Minibinder design against a polyketide synthase dehydratase domain protein

The target is a polyketide synthase dehydratase domain-containing protein from Lentisphaerota, and the sequence may cover just one domain.

Target sequence: MKMNECVSIIGEELRSRIAGLRQTGEGEYSCTMDFDPAFRGFEGHFEGNPIVPGVCLIETARVAAETILGKSLETLIVTNCRFRRPVMASEQAAVKIRLQKLEETRWKVKADIRVGNDICAQLQLKAAEL

Starting minibinder, 83 residues: MIKELIEKIKEVAGEFSSIEELLLPFKDYIDLFPFTKDKDGKLVVDKSKVGDQRLTMELDENKKVSITIELGDEVYEFEVTLN

This is the structural model for those sequences.
Amino acid sequence: MKMNECVSIIGEELRSRIAGLRQTGEGEYSCTMDFDPAFRGFEGHFEGNPIVPGVCLIETARVAAETILGKSLETLIVTNCRFRRPVMASEQAAVKIRLQKLEETRWKVKADIRVGNDICAQLQLKAAEL
Amino acid sequence: MIKELIEKIKEVAGEFSSIEELLLPFKDYIDLFPFTKDKDGKLVVDKSKVGDQRLTMELDENKKVSITIELGDEVYEFEVTLN
Repeated sequence: MKMNECVSIIGEELRSRIAGLRQTGEGEYSCTMDFDPAFRGFEGHFEGNPIVPGVCLIETARVAAETILGKSLETLIVTNCRFRRPVMASEQAAVKIRLQKLEETRWKVKADIRVGNDICAQLQLKAAEL
Repeated sequence: MIKELIEKIKEVAGEFSSIEELLLPFKDYIDLFPFTKDKDGKLVVDKSKVGDQRLTMELDENKKVSITIELGDEVYEFEVTLN
């Protein structure tokens, strides 16, 4: 499988797991994501100890933004993506998204990913509409 | 270990056309979390280093991606060119 095909599969796996998407304020949204054991992002990561890859948490932010906007996005910048706690298999992640439209076809996406009260990842993206 | 990941990214970057594609090799090696191995070779989180890692990536108009990885006190900066 080529690397681009693997990225597309992970993106679709994430998109299908977004639930409960709702607007919580001006430019603010929340949803949940269940990383059930069938999530293909666990393949090879790691045998006997499935942990959501940190890169899948970055991709969660992009895919959530795409779902909110109804538009395809390409990431231009990942800013200060901080990982504080892994998300384990079968945990439910709470995702908070803040969107800010920049000039033309560009967006700033701020994402906060938590399990319960534990911060798992915090990041910013700048992305362009495709 | 992190240096090996960096060299692998540099080797394969020219095969990719996006940051999303470039992120996938990070998955295949050490995740961005601070893992260590126990005596049985199984990966466990190094709790003494949790929260000390950061990633910044910036794609410019020339297909160059500037990458900064921070792991505790260590800072690694490098640049790759996409296809």

The site combines an exposed strand edge, around target L76 to F83, with a neighbouring surface of helices and loops. The binder's third strand pairs with that edge, while its second helix lies across target M3, V7, V55 and I58 and reaches the charged pair E59 and R62. All structures and binding outcomes here are computed, not measured. Each step mutates the baseline, meaning the best binder so far.

1. With R54E, the binder is predicted to bind about as strongly as before. On the third strand, the arginine hydrogen-bonds to target N80 but sits near the like charge of target R82. Glutamate keeps the N80 bond and forms a salt bridge with R82. That looks favourable, but losses elsewhere, including the bond from binder D31 to target H45, may offset it. The baseline stays.

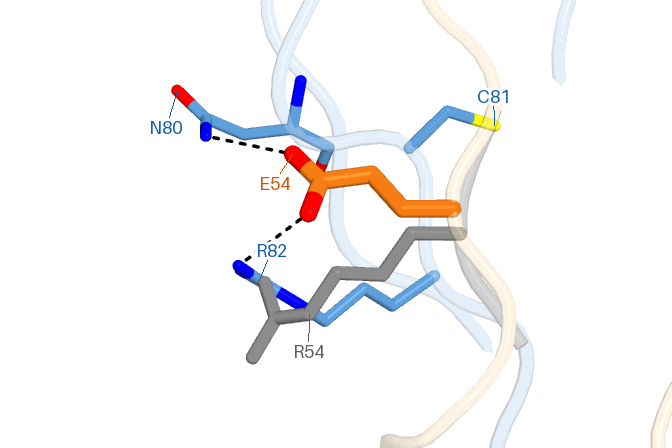
R54E beside target N80, C81 and R82, with the old side chain gray, the new one orange and target residues blue. Only one of the repeated predictions is pictured each time, with dashes for its possible hydrogen bonds; the text goes by what most predictions agree on, which may be fewer bonds.

2. Against the baseline, E21I is predicted to be worse. This second-helix position trades packing on target V7 for N4, and farther off, binder D31 loses its bond to target H45 and binder L32 leaves target F83. The hydrophobic replacement may seat the helix less well. E21 is retained.

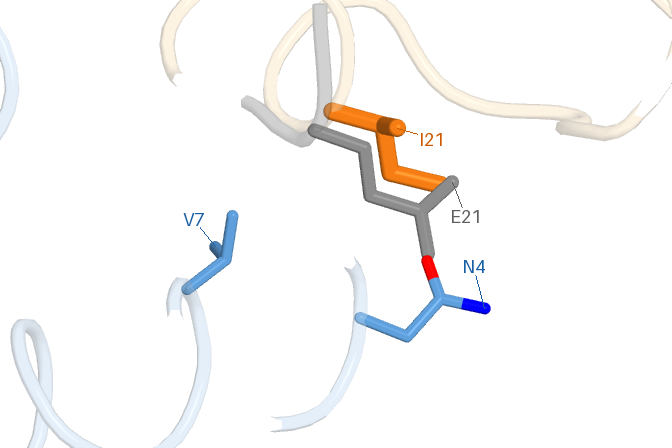
E21I with target N4 and V7.

3. The predicted change for L24I/F35Y/V50D/Q53F is a large decrease in binding. Beforehand, binder L24 rests on target V7, binder F35 on target F46 and I51, and binder V50 on target R84, while binder Q53 bonds to the backbone of target F83. The mutant cannot be placed reliably on the target, so there are no new contacts to interpret and no single mutation to blame. All are dropped.

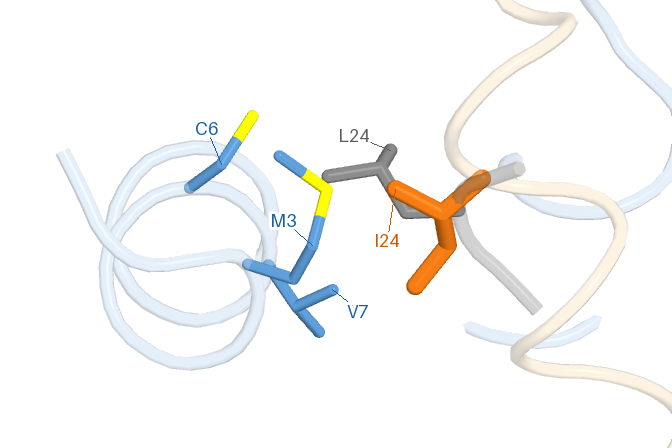
L24I with target M3, C6 and V7.

4. If the binder carries L43I/T56N, it is expected to bind more strongly. On the second strand, isoleucine keeps the packing against target F46, though a backbone bond to target N49 is absent in this model. On the third, asparagine bonds to the backbone of target N80, just as threonine does. The contacts do not explain the gain, and the pair enters the baseline together.

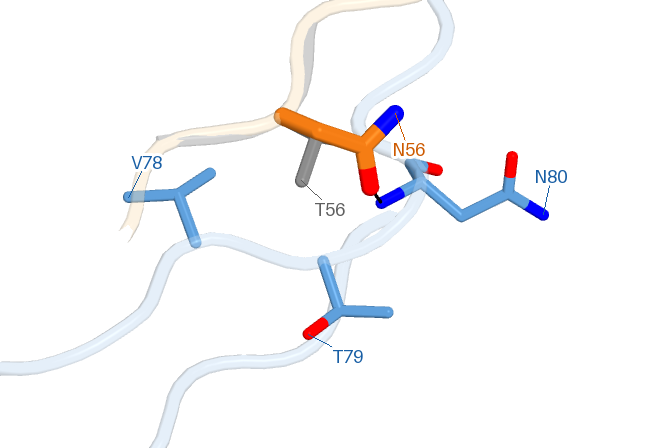
T56N with target V78, T79 and N80.

5. M57L comes out about equivalent to the baseline in predicted binding. Either residue pairs its backbone with target V78 and lays its side chain against that valine. This third-strand position seems content with either hydrophobic side chain, and the baseline keeps methionine.

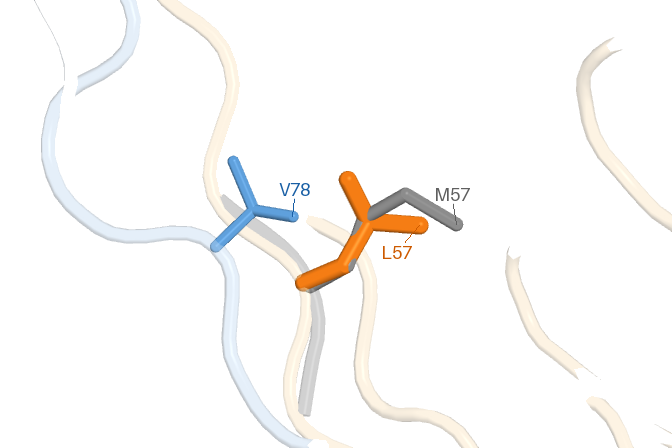
M57L beside target V78.

6. For L23M, the computed binding shows essentially no change. From the second helix, methionine covers target V55 and I58 just as leucine does, suggesting that both suit this nonpolar patch. The mutation is not carried forward.

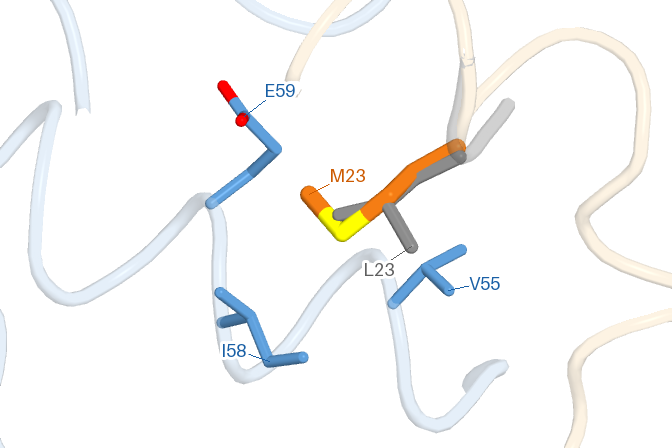
L23M with target V55, I58 and E59.

7. Given K27W, the binder is predicted to bind more strongly. The lysine, on the second helix, lies over target P53 and V55 and bonds to the backbones of G41 and E43. Tryptophan gives up those bonds but contacts target I10, G41, H45, P53, V55 and C56, keeping its own backbone bond to H45. The broad indole probably fills this largely nonpolar recess better than a slender, charged chain. W27 joins the baseline.

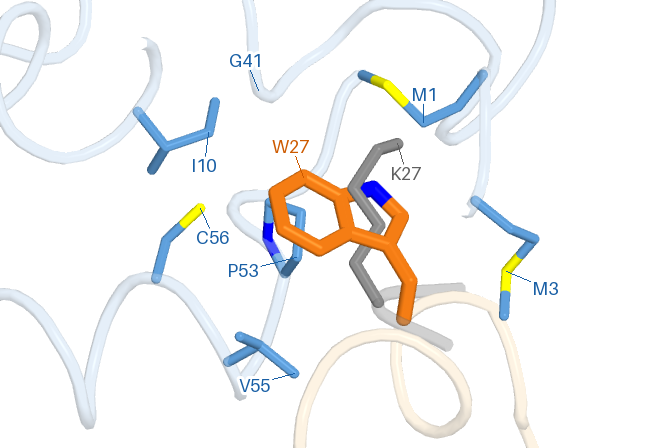
K27W with target residues including I10, G41, P53, V55 and C56.

8. Compared with that baseline, L24Q/P25G/W27I/R54E is worse in the prediction. Of the tryptophan's target partners, isoleucine reaches only P53 and V55. Binder Q24 puts a polar group against target V7 and I10, binder G25 grazes target M3 as proline does, and binder E54 again pairs with target R82. Losing the indole is a plausible cost, although the mutations are not separated here. None is kept.

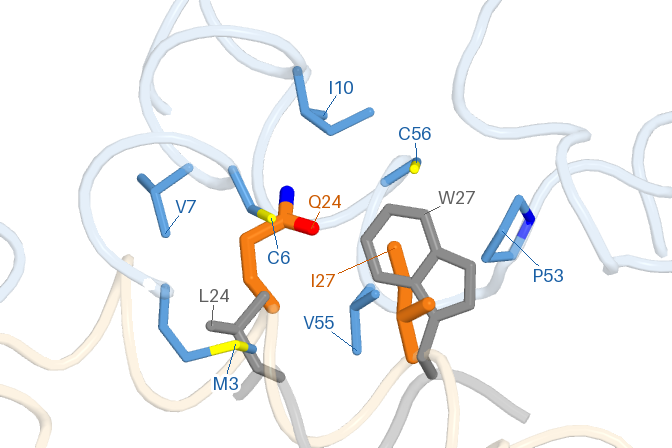
W27I and L24Q with target M3, C6, V7, I10, P53, V55 and C56.

9. The modelled effect of R54K is a decrease in binding. Lysine remains near the positive charge of target R82 and loses the hydrogen bond to target N80. Arginine and glutamate both make that bond and fare alike, so it may matter more here than the sign of the charge. The baseline is unchanged.

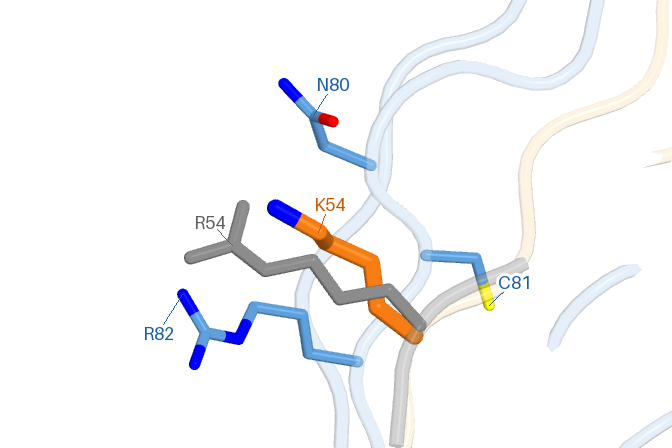
R54K with target N80, C81 and R82.

10. With D28V, the binder is expected to bind less strongly. This loop aspartate only brushes target G44, H45 and F46, and valine makes no lasting contact. Next door, however, binder W27 loses its backbone bond to target H45, so the aspartate may help shape the end of the helix. D28 stays.

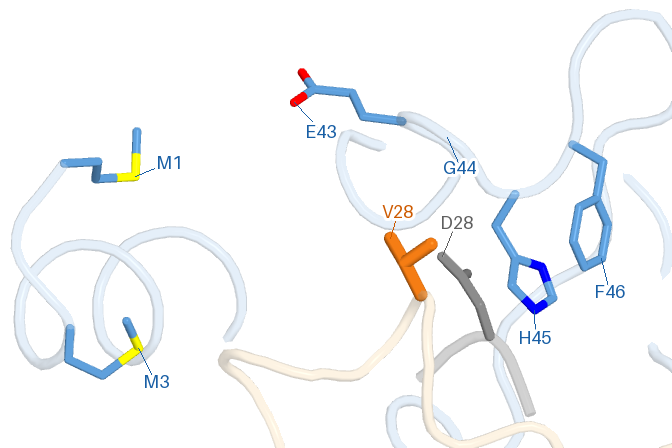
D28V with target residues including E43, G44, H45 and F46.

11. Set against the baseline, E20D/F35Y/R54E/M57L is predicted to be better. On the second helix, the shorter aspartate preserves the salt bridge to target R62 and the hydrogen bonds to target T75. On the first strand, tyrosine keeps target I51 and P86, adds F46, and bonds to the backbone of V52, presumably through its hydroxyl. Binder E54 pairs with target R82, and binder L57 holds on to target V78. Those two mutations are each neutral alone on earlier baselines, which hints at D20, Y35 or a combined effect without settling it. All four are carried forward.

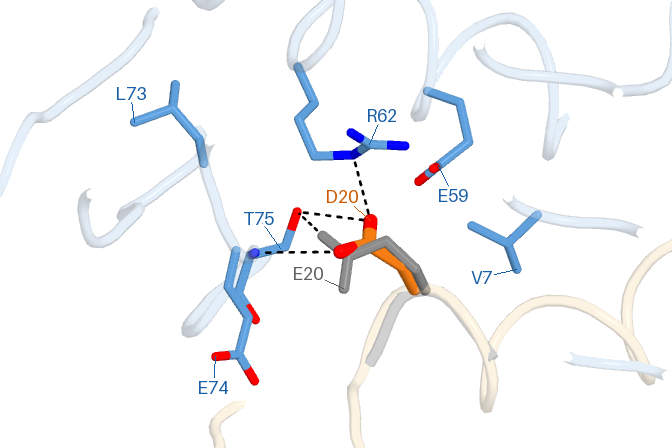
E20D with target residues including E59, R62 and T75.

12. For I19S/D20E/E21D/V44A, predicted binding falls sharply. On the second helix, serine replaces the isoleucine's packing against target T75 and L76 with a bond to the T75 backbone. Binder E20 keeps its salt bridge but lacks the bonds to target T75 that glutamate makes in earlier designs. Binder D21 scarcely reaches target V7, and binder A44 loses a marginal contact with target N49. The start of the helix probably loosens, though no single cause is isolated. The set is discarded.

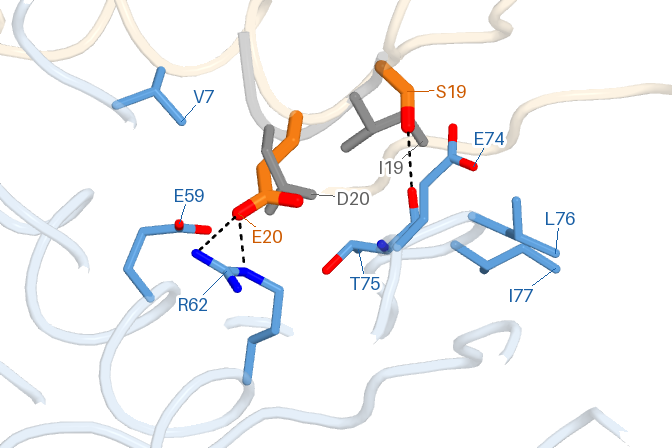
D20E and I19S with target residues including R62, T75 and L76.

13. If the binder takes W27K/Q53L, it is predicted to bind less strongly. Lysine recovers its bond to the backbone of target E43 but gives up the tryptophan's contacts with target I10, G41 and C56. On the third strand, leucine settles against target F83, which glutamine only skims. In light of step 7, removing the indole is the likelier cost. Neither mutation is kept.

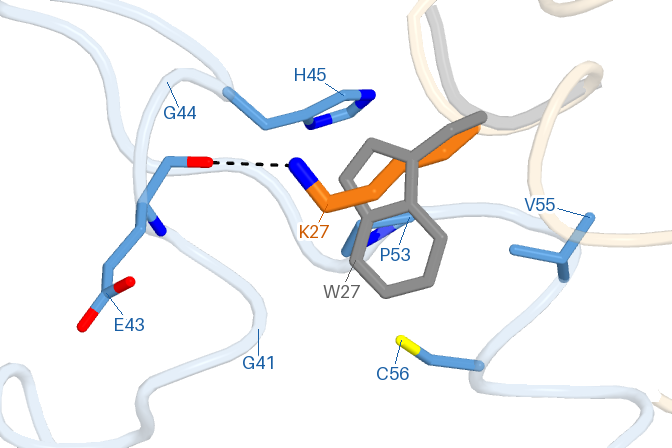
W27K with target residues including G41, E43, H45, P53, V55 and C56.

14. S18T/D52Y is computed to be about level with the baseline. Both positions are in loops. Threonine makes fuller contact with target E74 than serine does, while binder position 52 has no persistent partner as either aspartate or tyrosine. These peripheral changes seem to add little, and the baseline stands.

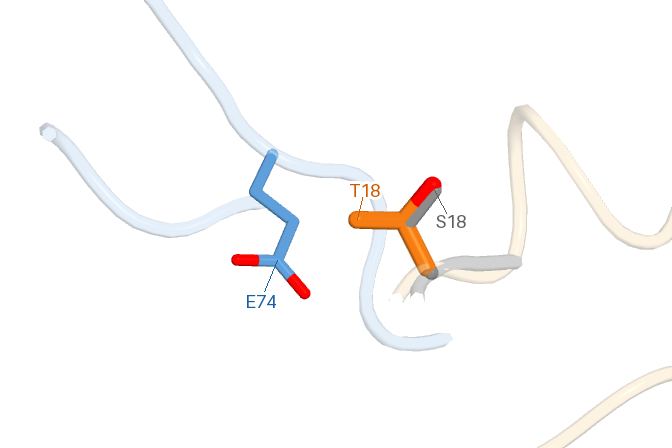
S18T beside target E74.

15. The predicted change for D20L is a large loss of binding. Leucine still touches target E59 and removes the like-charge pairing there, but it cannot make the salt bridge to target R62 or the hydrogen bonds to target T75. Binder L23 also comes away from target I58. The polar network appears to be worth much more than relief from the repulsion, and D20 stays.

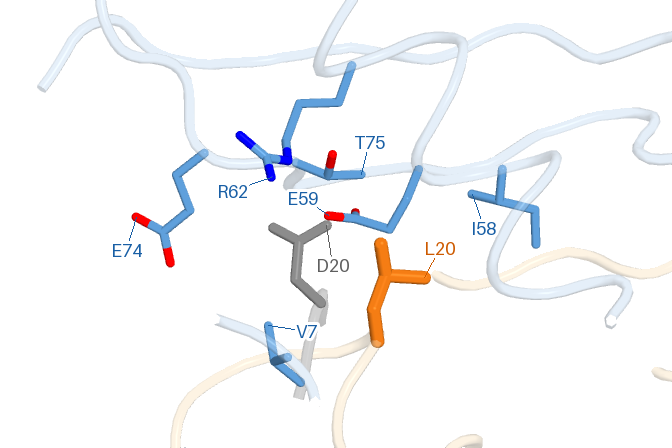
D20L with target residues including I58, E59, R62 and T75.

16. With S18N/L24Q/F33Y/Q53M, the binder is expected to bind less strongly. Binder L24 covers target M3, C6 and V7, whereas glutamine finds no stable contact. Binder Y33 keeps target F83 and trades G54 for R85 and P86, while binder N18 and M53 make fuller contact with target E74 and F83, respectively. Binder W27 also loses target H45. Poorer seating of the second helix may outweigh the additions, though the mutations cannot be judged individually. None is adopted.

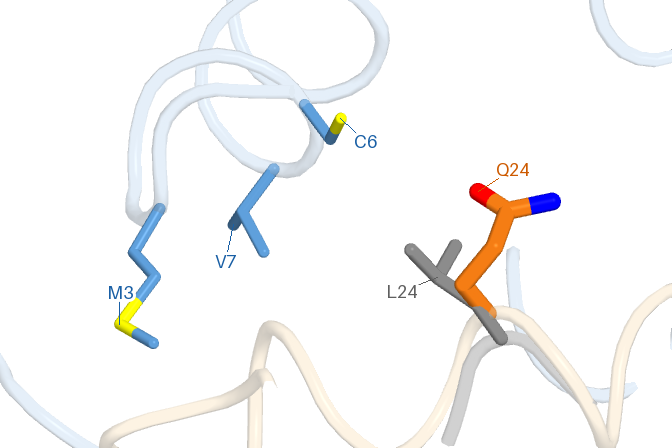
L24Q with target M3, C6 and V7.

The best design is the one from step 11. It carries E20D/K27W/F35Y/L43I/R54E/T56N/M57L, has a confidently modelled interface and is predicted to bind far better than the start.

Final sequence: MIKELIEKIKEVAGEFSSIDELLLPFWDYIDLFPYTKDKDGKIVVDKSKVGDQELNLELDENKKVSITIELGDEVYEFEVTLN

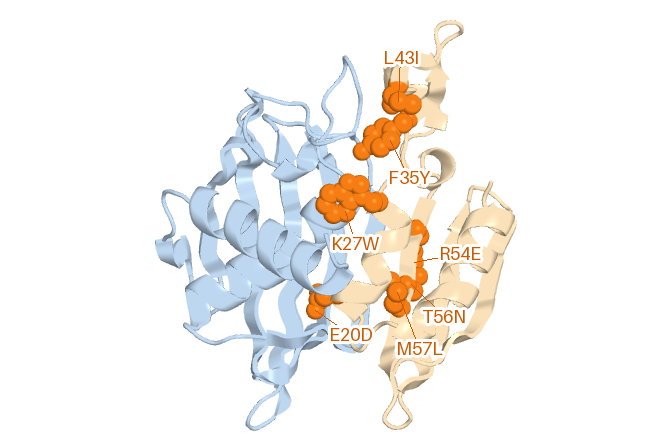
The whole final complex, with the target pale blue, the binder pale orange and side chains that differ from the start as orange spheres.

The predictions favor a binder whose second helix has two anchors, each supported by a single mutation. One is an acidic side chain at position 20, engaging target R62 and T75. The other is tryptophan at 27, filling the recess around target I10, P53, V55 and C56. Between them, leucine or methionine at binder 23 covers target V55 and I58. Hydrophobic I19 and L24 also look worth keeping in the binder, as does Y35 against the target's loops, although that evidence comes from combined mutations.

Along the target's strand edge, the favored design pairs binder positions 55, 57 and 59 with target C81, V78 and L76 through the backbone. Binder 57 accepts leucine or methionine, and binder 54 does best with a side chain that hydrogen-bonds to target N80, either glutamate or arginine. The predictions argue against lysine at 54, lysine and probably other smaller residues at 27, and swapping the binder's acids at 20, 21 or 28 for aliphatic side chains.